# Shaping a nanobody against the toxin-antitoxin protein RelE

The surface that this nanobody covers is a sheet of β-strands and its neighboring loops, a mixture of hydrophobic and charged side chains. It belongs to RelE, annotated as a possible toxin-antitoxin stability system protein. All structures and binding outcomes here are computed estimates, and none has been measured.

Target sequence: MKYDVEYSKTAVNTIKKMNSSTSKLIRTWIEKNLINTENPRIKGKALTSDLKGLWRYRVGDYRILAEIQDNKIVILILD

Starting nanobody: EVQLVESGGGLVQTGGSLRLSCTASGSLLRFVGLGWYRQVPGTQYELVAGITMLDRTNYEDSVKGRFTISRDNAKNTLYLQMNSLKPEDTGMYYCAGIDVSTALLSWGQGTQVTVSS

Predicted structure:
């Protein structure tokens, strides 16, 4: 089963405010590691055992907060 | 630091209803996940209901069909509608959120819910 990636409005706005090199680093990492993955959790950590589906990834000095549900990874926050 | 303040608790008879409110001192959009926890005296805290930034909800099995979590981002308020209340629902109810900046839970002070027979 392969997962699709979507971006929240907040995440899109954050990417738009980043310089081009930072934006490319983060989007390239997402494309390589999350788009069409069969294992969306292998590179990340769950935020809590209680609120299932909330995950964190680290890319350089930035972190990606995401919700994994059904066959989608929704990028919620980038900072 | 965003503060969370609960209200709406009280004494109610079995079969009754209560609506809890949790007002944030800032935007609820600072939280990637929000929830209501409860503690029955002498027990551990348990997640009763949770809601994510994308409005996906989850409920503890014992409250499914009776409790509904929701939020109003314009009012920065999280709600818990509790229907068909039972004595075993008695406890201290806490609003909590996963702060986007710290990735840690922020907790409110709690509101008491007491359900009489």
């Amino acid at each position: 089963m392969k997962y699709d990636v979507e971006y929240s409005k907040t995440a899109v706005n954050t990417i738009k405010k980043m310089n081009s090199s930072t934006s490319k680093l983060i989007r390239t990492w997402i494309e390589k590691n999350l788009i069409n993955t069969e294992n969306p959790r292998i590179k990340g950590k769950a935020l809590t055992s209680d609120l299932k589906g909330l995950w964190r990834y680290r890319v350089g000095d930035y972190r990606i907060l995401a919700e994994i549900q059904d066959n989608k990874i929704v990028i919620l926050i980038l900072d | 630091e965003v503060q969370l303040v609960e209200s709406g608790g009280g004494l109610v008879q079995t079969g009754g209803s209560l609506r809890l409110s949790c007002t944030a001192s800032g935007s609820l959009l600072r939280f990637v996940g929000l929830g209501w926890y409860r503690q029955v005296p002498g027990t551990q805290y348990e997640l009763v209901a949770g809601i994510t930034m994308l409005d996906r909800t989850n409920y503890e099995d014992s409250v499914k069909g009776r409790f509904t979590i929701s939020r109003d981002n314009a009012k920065n308020t999280l709600y818990l509608q509790m229907n068909s209340l039972k004595p075993e629902d008695t406890g201290m109810y806490y609003c909590a959120g996963i702060d986007v900046s710290t990735a840690l839970l922020s907790w409110g002070q709690g509101t008491q819910v007491t359900v009489s027979s």

Residues are numbered sequentially along each chain, without an antibody numbering scheme. In the starting model, nanobody framework residues Y37 and L47 meet target D50. CDR2 lies against target L54, E67, Q69, V74 and L76, while CDR3 reaches target T48, L51, R63 and I77.

Every substitution is in the nanobody. Each mutant is made from the current lead, the best design so far, and compared with it.

## L54P

Relative to the starting design, L54P is predicted to disfavor complex formation. The original CDR2 leucine packs against target E67, V74 and L76, whereas the mutant cannot be placed with confidence. Proline shortens the side chain and constrains the backbone, and either effect could spoil this fit.

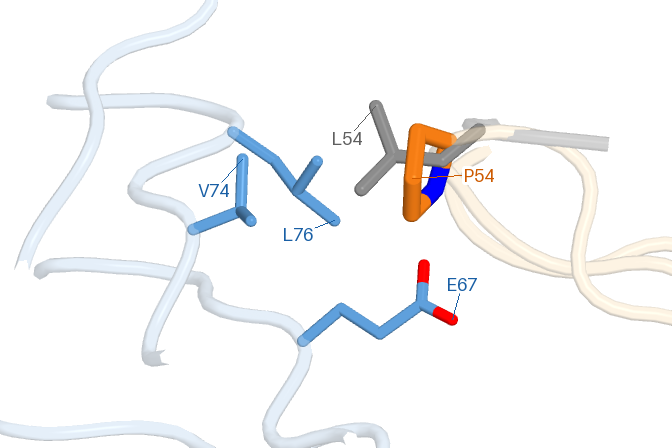
L54P is overlaid on the earlier pose near target E67, V74 and L76, with the old side chain gray, the new one orange and target residues blue. Throughout, dashed lines are the polar contacts of just the one model drawn; the description keeps to bonds found in a majority of the models.

## A103Q

With A103Q, the predicted interaction is essentially unaffected. The CDR3 alanine only grazes target L47 and R63, while glutamine packs against both and also reaches R56 and L65. However, nanobody V100 loses its backbone hydrogen bond to target R63, which may cancel the gain. Alanine stays.

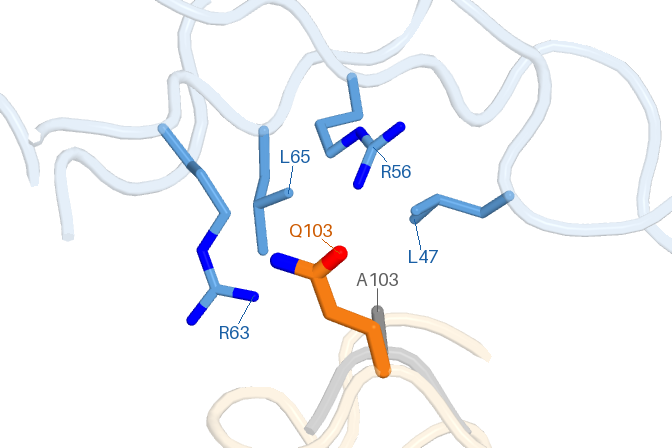
A103Q is shown with target L47, R56, R63 and L65.

## L54F/S101G

Applied to the current lead, L54F/S101G weakens predicted binding and leaves no reliable pose. Phenylalanine may be too bulky for the leucine's place against target E67, V74 and L76. Glycine may loosen CDR3 where S101 makes a backbone hydrogen bond to target R63. Either substitution could be responsible.

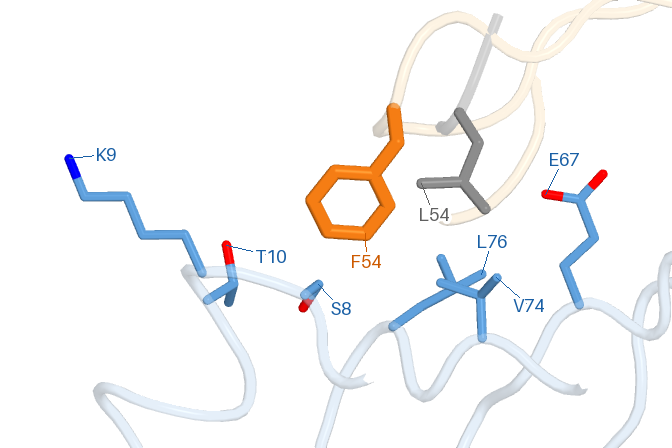
L54F is shown with target S8, K9, T10, E67, V74 and L76.

## L104R

For L104R, the prediction is enhanced binding. Neither leucine nor arginine at this CDR3 position makes steady contact with the target, so the contacts do not explain the gain. An indirect effect on the loop is possible. This mutant becomes the current lead.

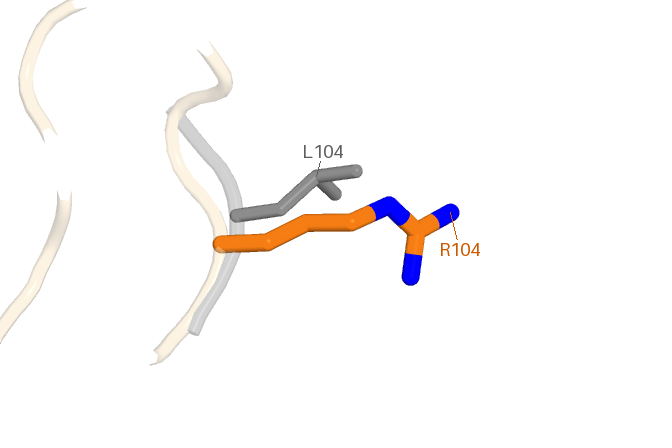
L104R is shown with no target residue close enough to be drawn.

## N58S/S101T

Compared with the current lead, N58S/S101T is expected to leave complex formation about the same. In CDR2, serine gives up the asparagine's faint contact with target L51. In CDR3, threonine preserves the backbone hydrogen bond to target R63. These small polar replacements seem tolerated together, but neither is carried forward.

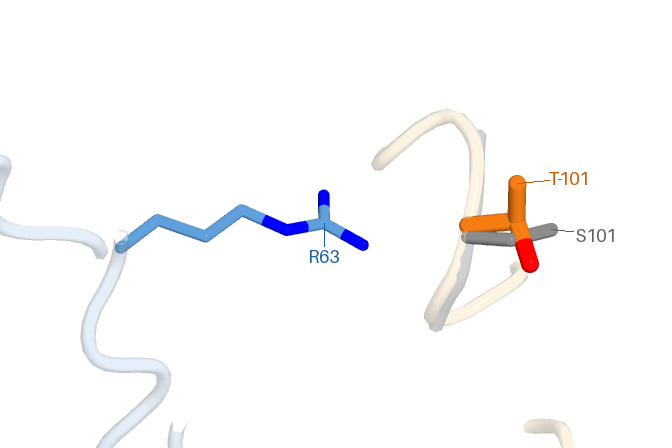
S101T is shown with target R63.

## L34E/V100L

In the L34E/V100L mutant, the modelled interaction is strongly disfavored, and its geometry becomes uncertain. L34 in CDR1 lightly touches target L51, while V100 in CDR3 packs against target L65 and I77 and forms a backbone hydrogen bond to R63. Glutamate may put charge in a hydrophobic setting, or the longer leucine may crowd its neighbors. The pair does not separate these possibilities.

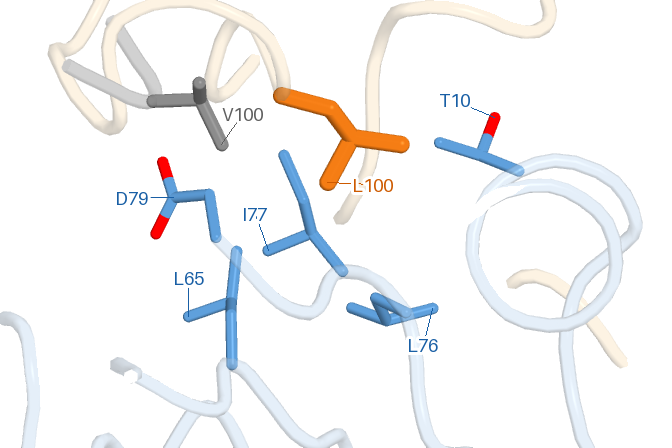
V100L is shown with target T10, L65, L76, I77 and D79.

## G33T

Introducing G33T sharply reduces predicted binding, with no convincing placement on the target. The CDR1 glycine just brushes target L51 and L54. Such slight contact can mean that a residue has little room, and threonine's branched side chain may not fit.

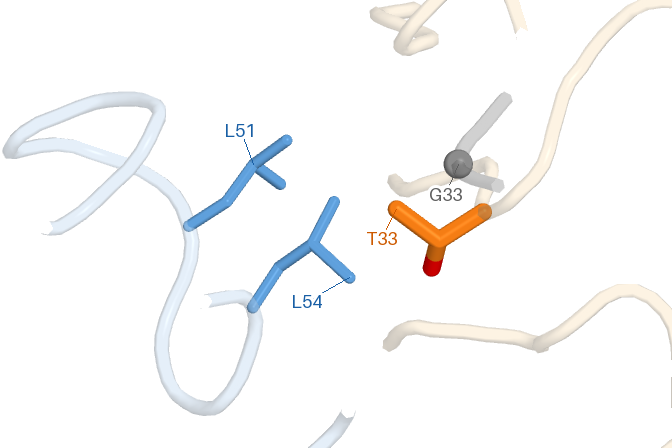
G33T is shown with target L51 and L54.

## A103Q on the L104R background

Here the prediction for A103Q is no appreciable change in binding. Glutamine replaces alanine's light contacts with packing against target L47, R63 and L65, and nanobody V100 again loses its backbone hydrogen bond to target R63. A larger contact surface need not make a better interface, and alanine is retained.

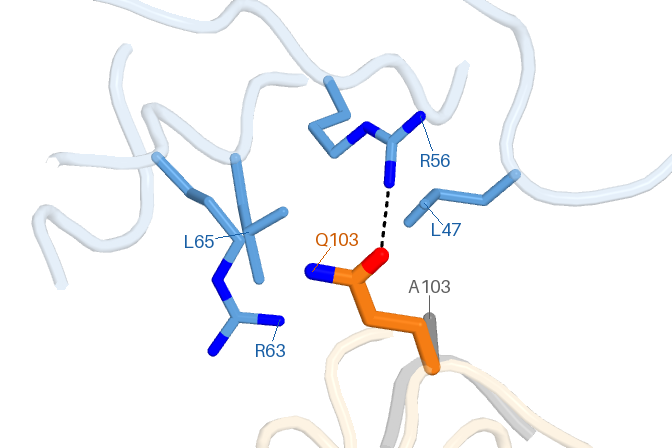
A103Q is shown in the L104R background with target L47, R56, R63 and L65.

## G33D

Relative to the current lead, G33D is computed to disfavor complex formation heavily. No dependable pose remains. Like threonine, aspartate adds bulk where glycine lies close to target L51 and L54, and burying its charge beside those leucines would probably add to the cost.

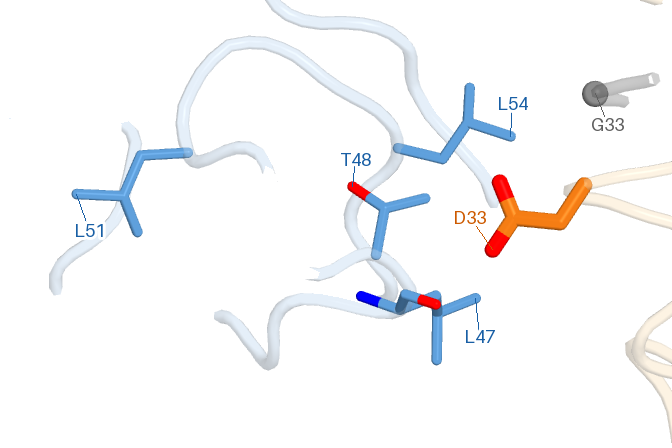
G33D is shown with target L47, T48, L51 and L54.

## M53S

Under M53S, the predicted interaction is weaker, and the binding arrangement is unresolved. The CDR2 methionine packs against target L76. Serine is short and polar, so it probably cannot provide the same hydrophobic cover.

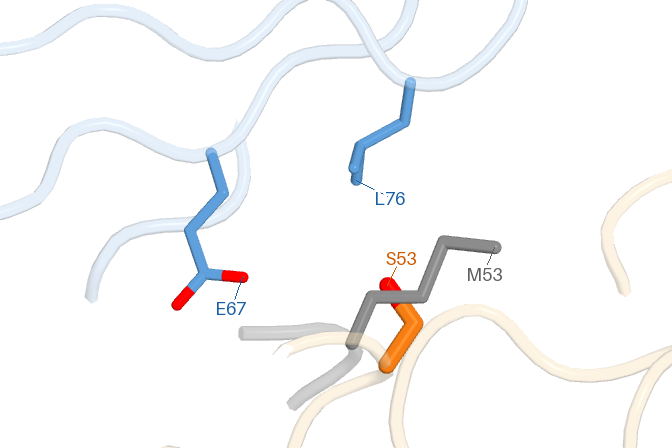
M53S is shown with target E67 and L76.

## N58G

Applied to the current lead, N58G greatly impairs predicted binding and yields no trustworthy pose. The asparagine's marginal contact with target L51 hardly explains this, since the mutant containing N58S lost that contact without penalty. More plausibly, glycine's flexibility unsettles the strand at the end of CDR2.

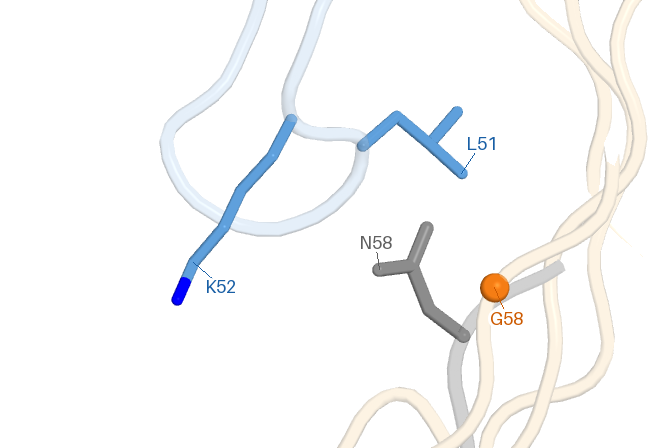
N58G is shown with target L51 and K52.

## I51P

The forecast for I51P is much weaker binding, without a well-defined complex. Nanobody I51, at the start of CDR2, makes only glancing contact with target L51. Proline lacks a backbone NH and suits β-strands poorly, so it may distort the support for the contacting residues that follow.

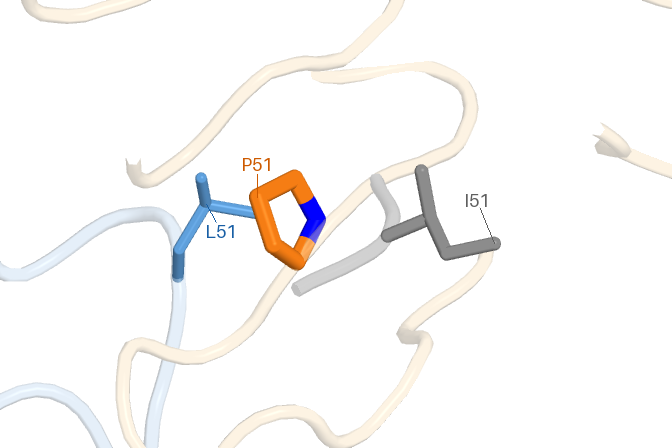
I51P is overlaid on the earlier pose beside target L51.

## I98T

Against the current lead, I98T is predicted to hinder complex formation severely. The CDR3 isoleucine packs against target L47, T48 and L51, but the mutant finds no secure position. Threonine keeps the branching while being smaller and more polar, which suggests that this loop of the target needs a substantial hydrophobic partner.

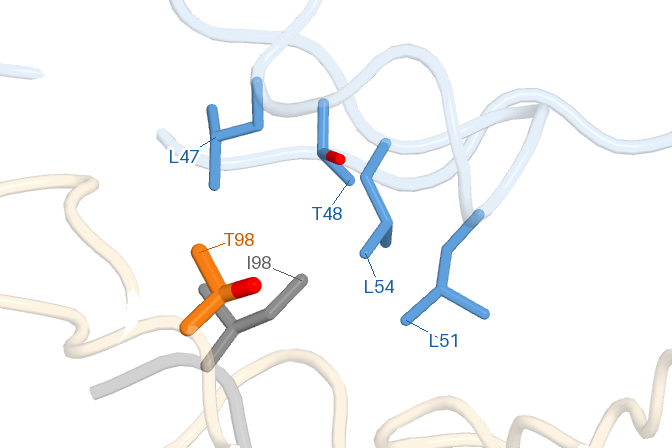
I98T is shown with target L47, T48, L51 and L54.

## G33V/L54R

With G33V/L54R, the computed interaction is far less favorable, and the pose is indeterminate. Valine adds bulk near target L51 and L54, while arginine replaces a leucine packed against target E67 and V74. Although arginine could in principle pair with E67, no such benefit is evident. The earlier results at position 33 suggest that valine alone could account for the loss, so arginine's effect remains unknown.

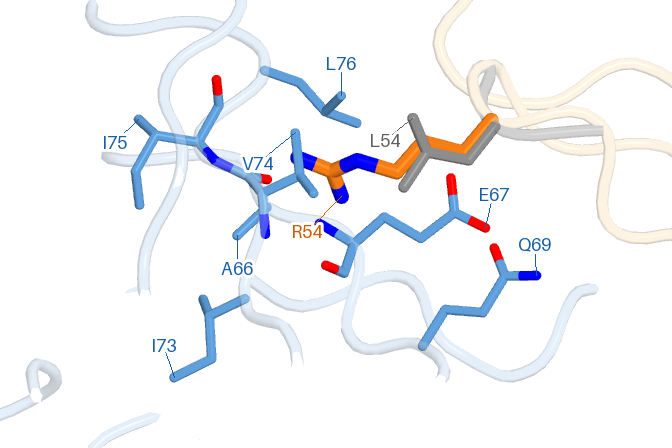
L54R is overlaid on the earlier pose near target A66, E67, Q69, I73, V74, I75 and L76.

## L34W/R56Y

Introducing L34W/R56Y greatly strengthens predicted binding. Tryptophan in CDR1 touches target L51 as lightly as leucine did. In CDR2, the arginine only skims target E67, I68 and Q69, whereas tyrosine packs against Q69 and hydrogen bonds to D70. Nanobody M53 also gains a backbone hydrogen bond to target E67.

Tyrosine's flat ring and hydroxyl seem suited to this polar edge, but tryptophan might contribute by bracing the nanobody, so neither can take sole credit. Both enter the current lead.

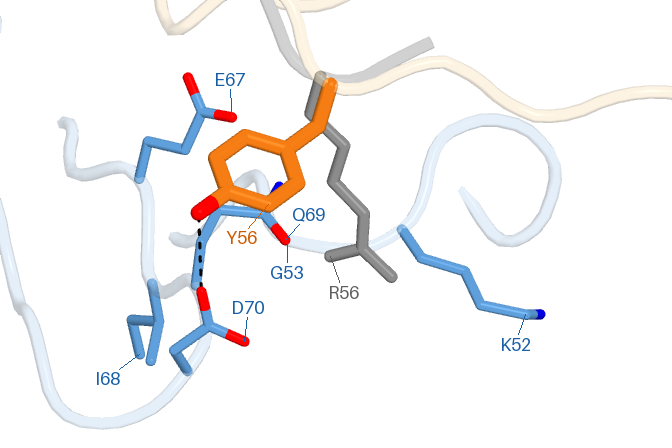
R56Y is shown with target K52, G53, E67, I68, Q69 and D70.

## S101D

For S101D, the prediction is stronger binding. In the current lead, this CDR3 serine has only a slight contact with target R63. Aspartate forms salt bridges with target R58 and R63, along with backbone hydrogen bonds to target R56 and R58. Its negative charge complements this arginine cluster, the likely source of the improvement.

Other contacts shift as well. Nanobody V32, T52 and L54 gain packing against target L65, L54 and L76, respectively. Target E67 loses its packing with nanobody T52 and its backbone hydrogen bonds with nanobody M53 and L54. S101D is carried forward.

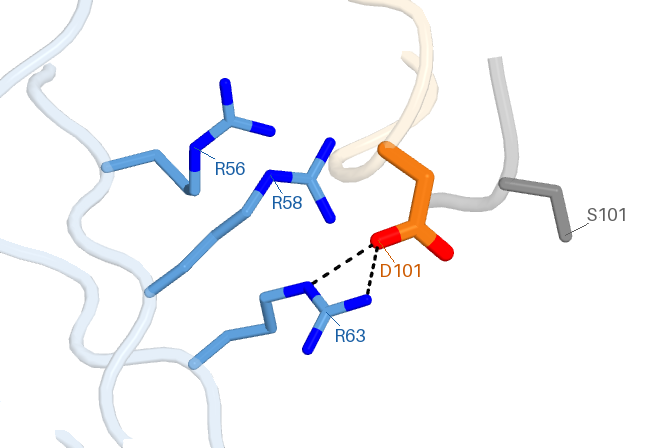
S101D is shown with target R56, R58 and R63, with the old nanobody overlaid on the new pose.

## G33H/I51L

Relative to the current lead, G33H/I51L is expected to disfavor complex formation strongly, and no credible pose emerges. Nanobody G33 lies lightly against target L54, and nanobody I51 against target L51. Histidine's bulk fits the pattern of crowding at position 33, although a cost from the conservative leucine substitution cannot be excluded.

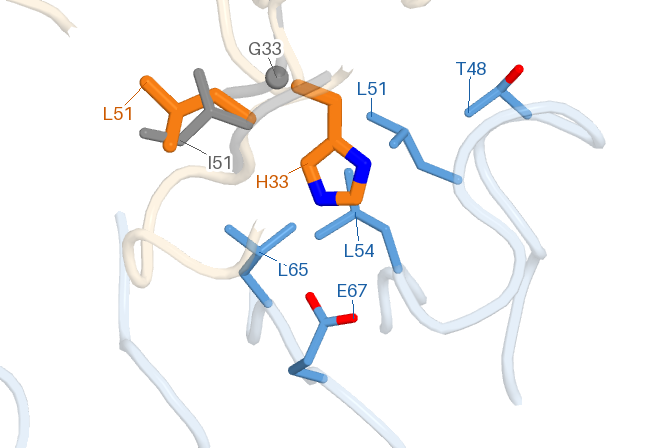
G33H/I51L is overlaid on the earlier pose near target T48, L51, L54, L65 and E67.

## The resulting design

The best design carries L34W/R56Y/S101D/L104R. Its predicted binding is far better than that of the starting nanobody, although the modelled interface is only moderately confident.

Final nanobody: EVQLVESGGGLVQTGGSLRLSCTASGSLLRFVGWGWYRQVPGTQYELVAGITMLDYTNYEDSVKGRFTISRDNAKNTLYLQMNSLKPEDTGMYYCAGIDVDTARLSWGQGTQVTVSS

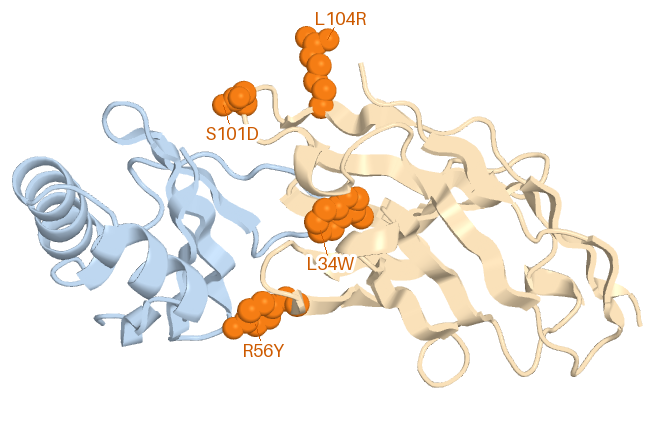
The final complex is shown with the target pale blue, the nanobody pale orange and the side chains that differ from the start as orange spheres.

## What this target wants from a binder

The predictions favor hydrophobic packing bordered by well-matched polar groups. Nanobody M53 covers target L65 and L76, nanobody L54 rests against target E67, V74 and L76, and nanobody I98 meets target T48. Nanobody V32 adds packing against target L65. These positions appear to suit nonpolar side chains of about their present size.

Around them, the models favor aspartate at nanobody position 101, facing target R58 and R63. Nanobody Y56 packs against target E67 and Q69, with its benefit seen only alongside W34. Hydrogen bonds from nanobody Y37 and N58 hold target D50, while nanobody T52 bonds to target E67 and nanobody V100 to target R56. Arginine is preferred to leucine at nanobody position 104 for reasons the contacts do not reveal.

The predictions also favor keeping glycine at nanobody position 33, where every mutant with a side chain fares much worse. They argue against proline at 51 or 54, glycine at 58, and small polar replacements at 53 or 98. Even a residue that scarcely meets the target may be needed to let the rest of the interface fit.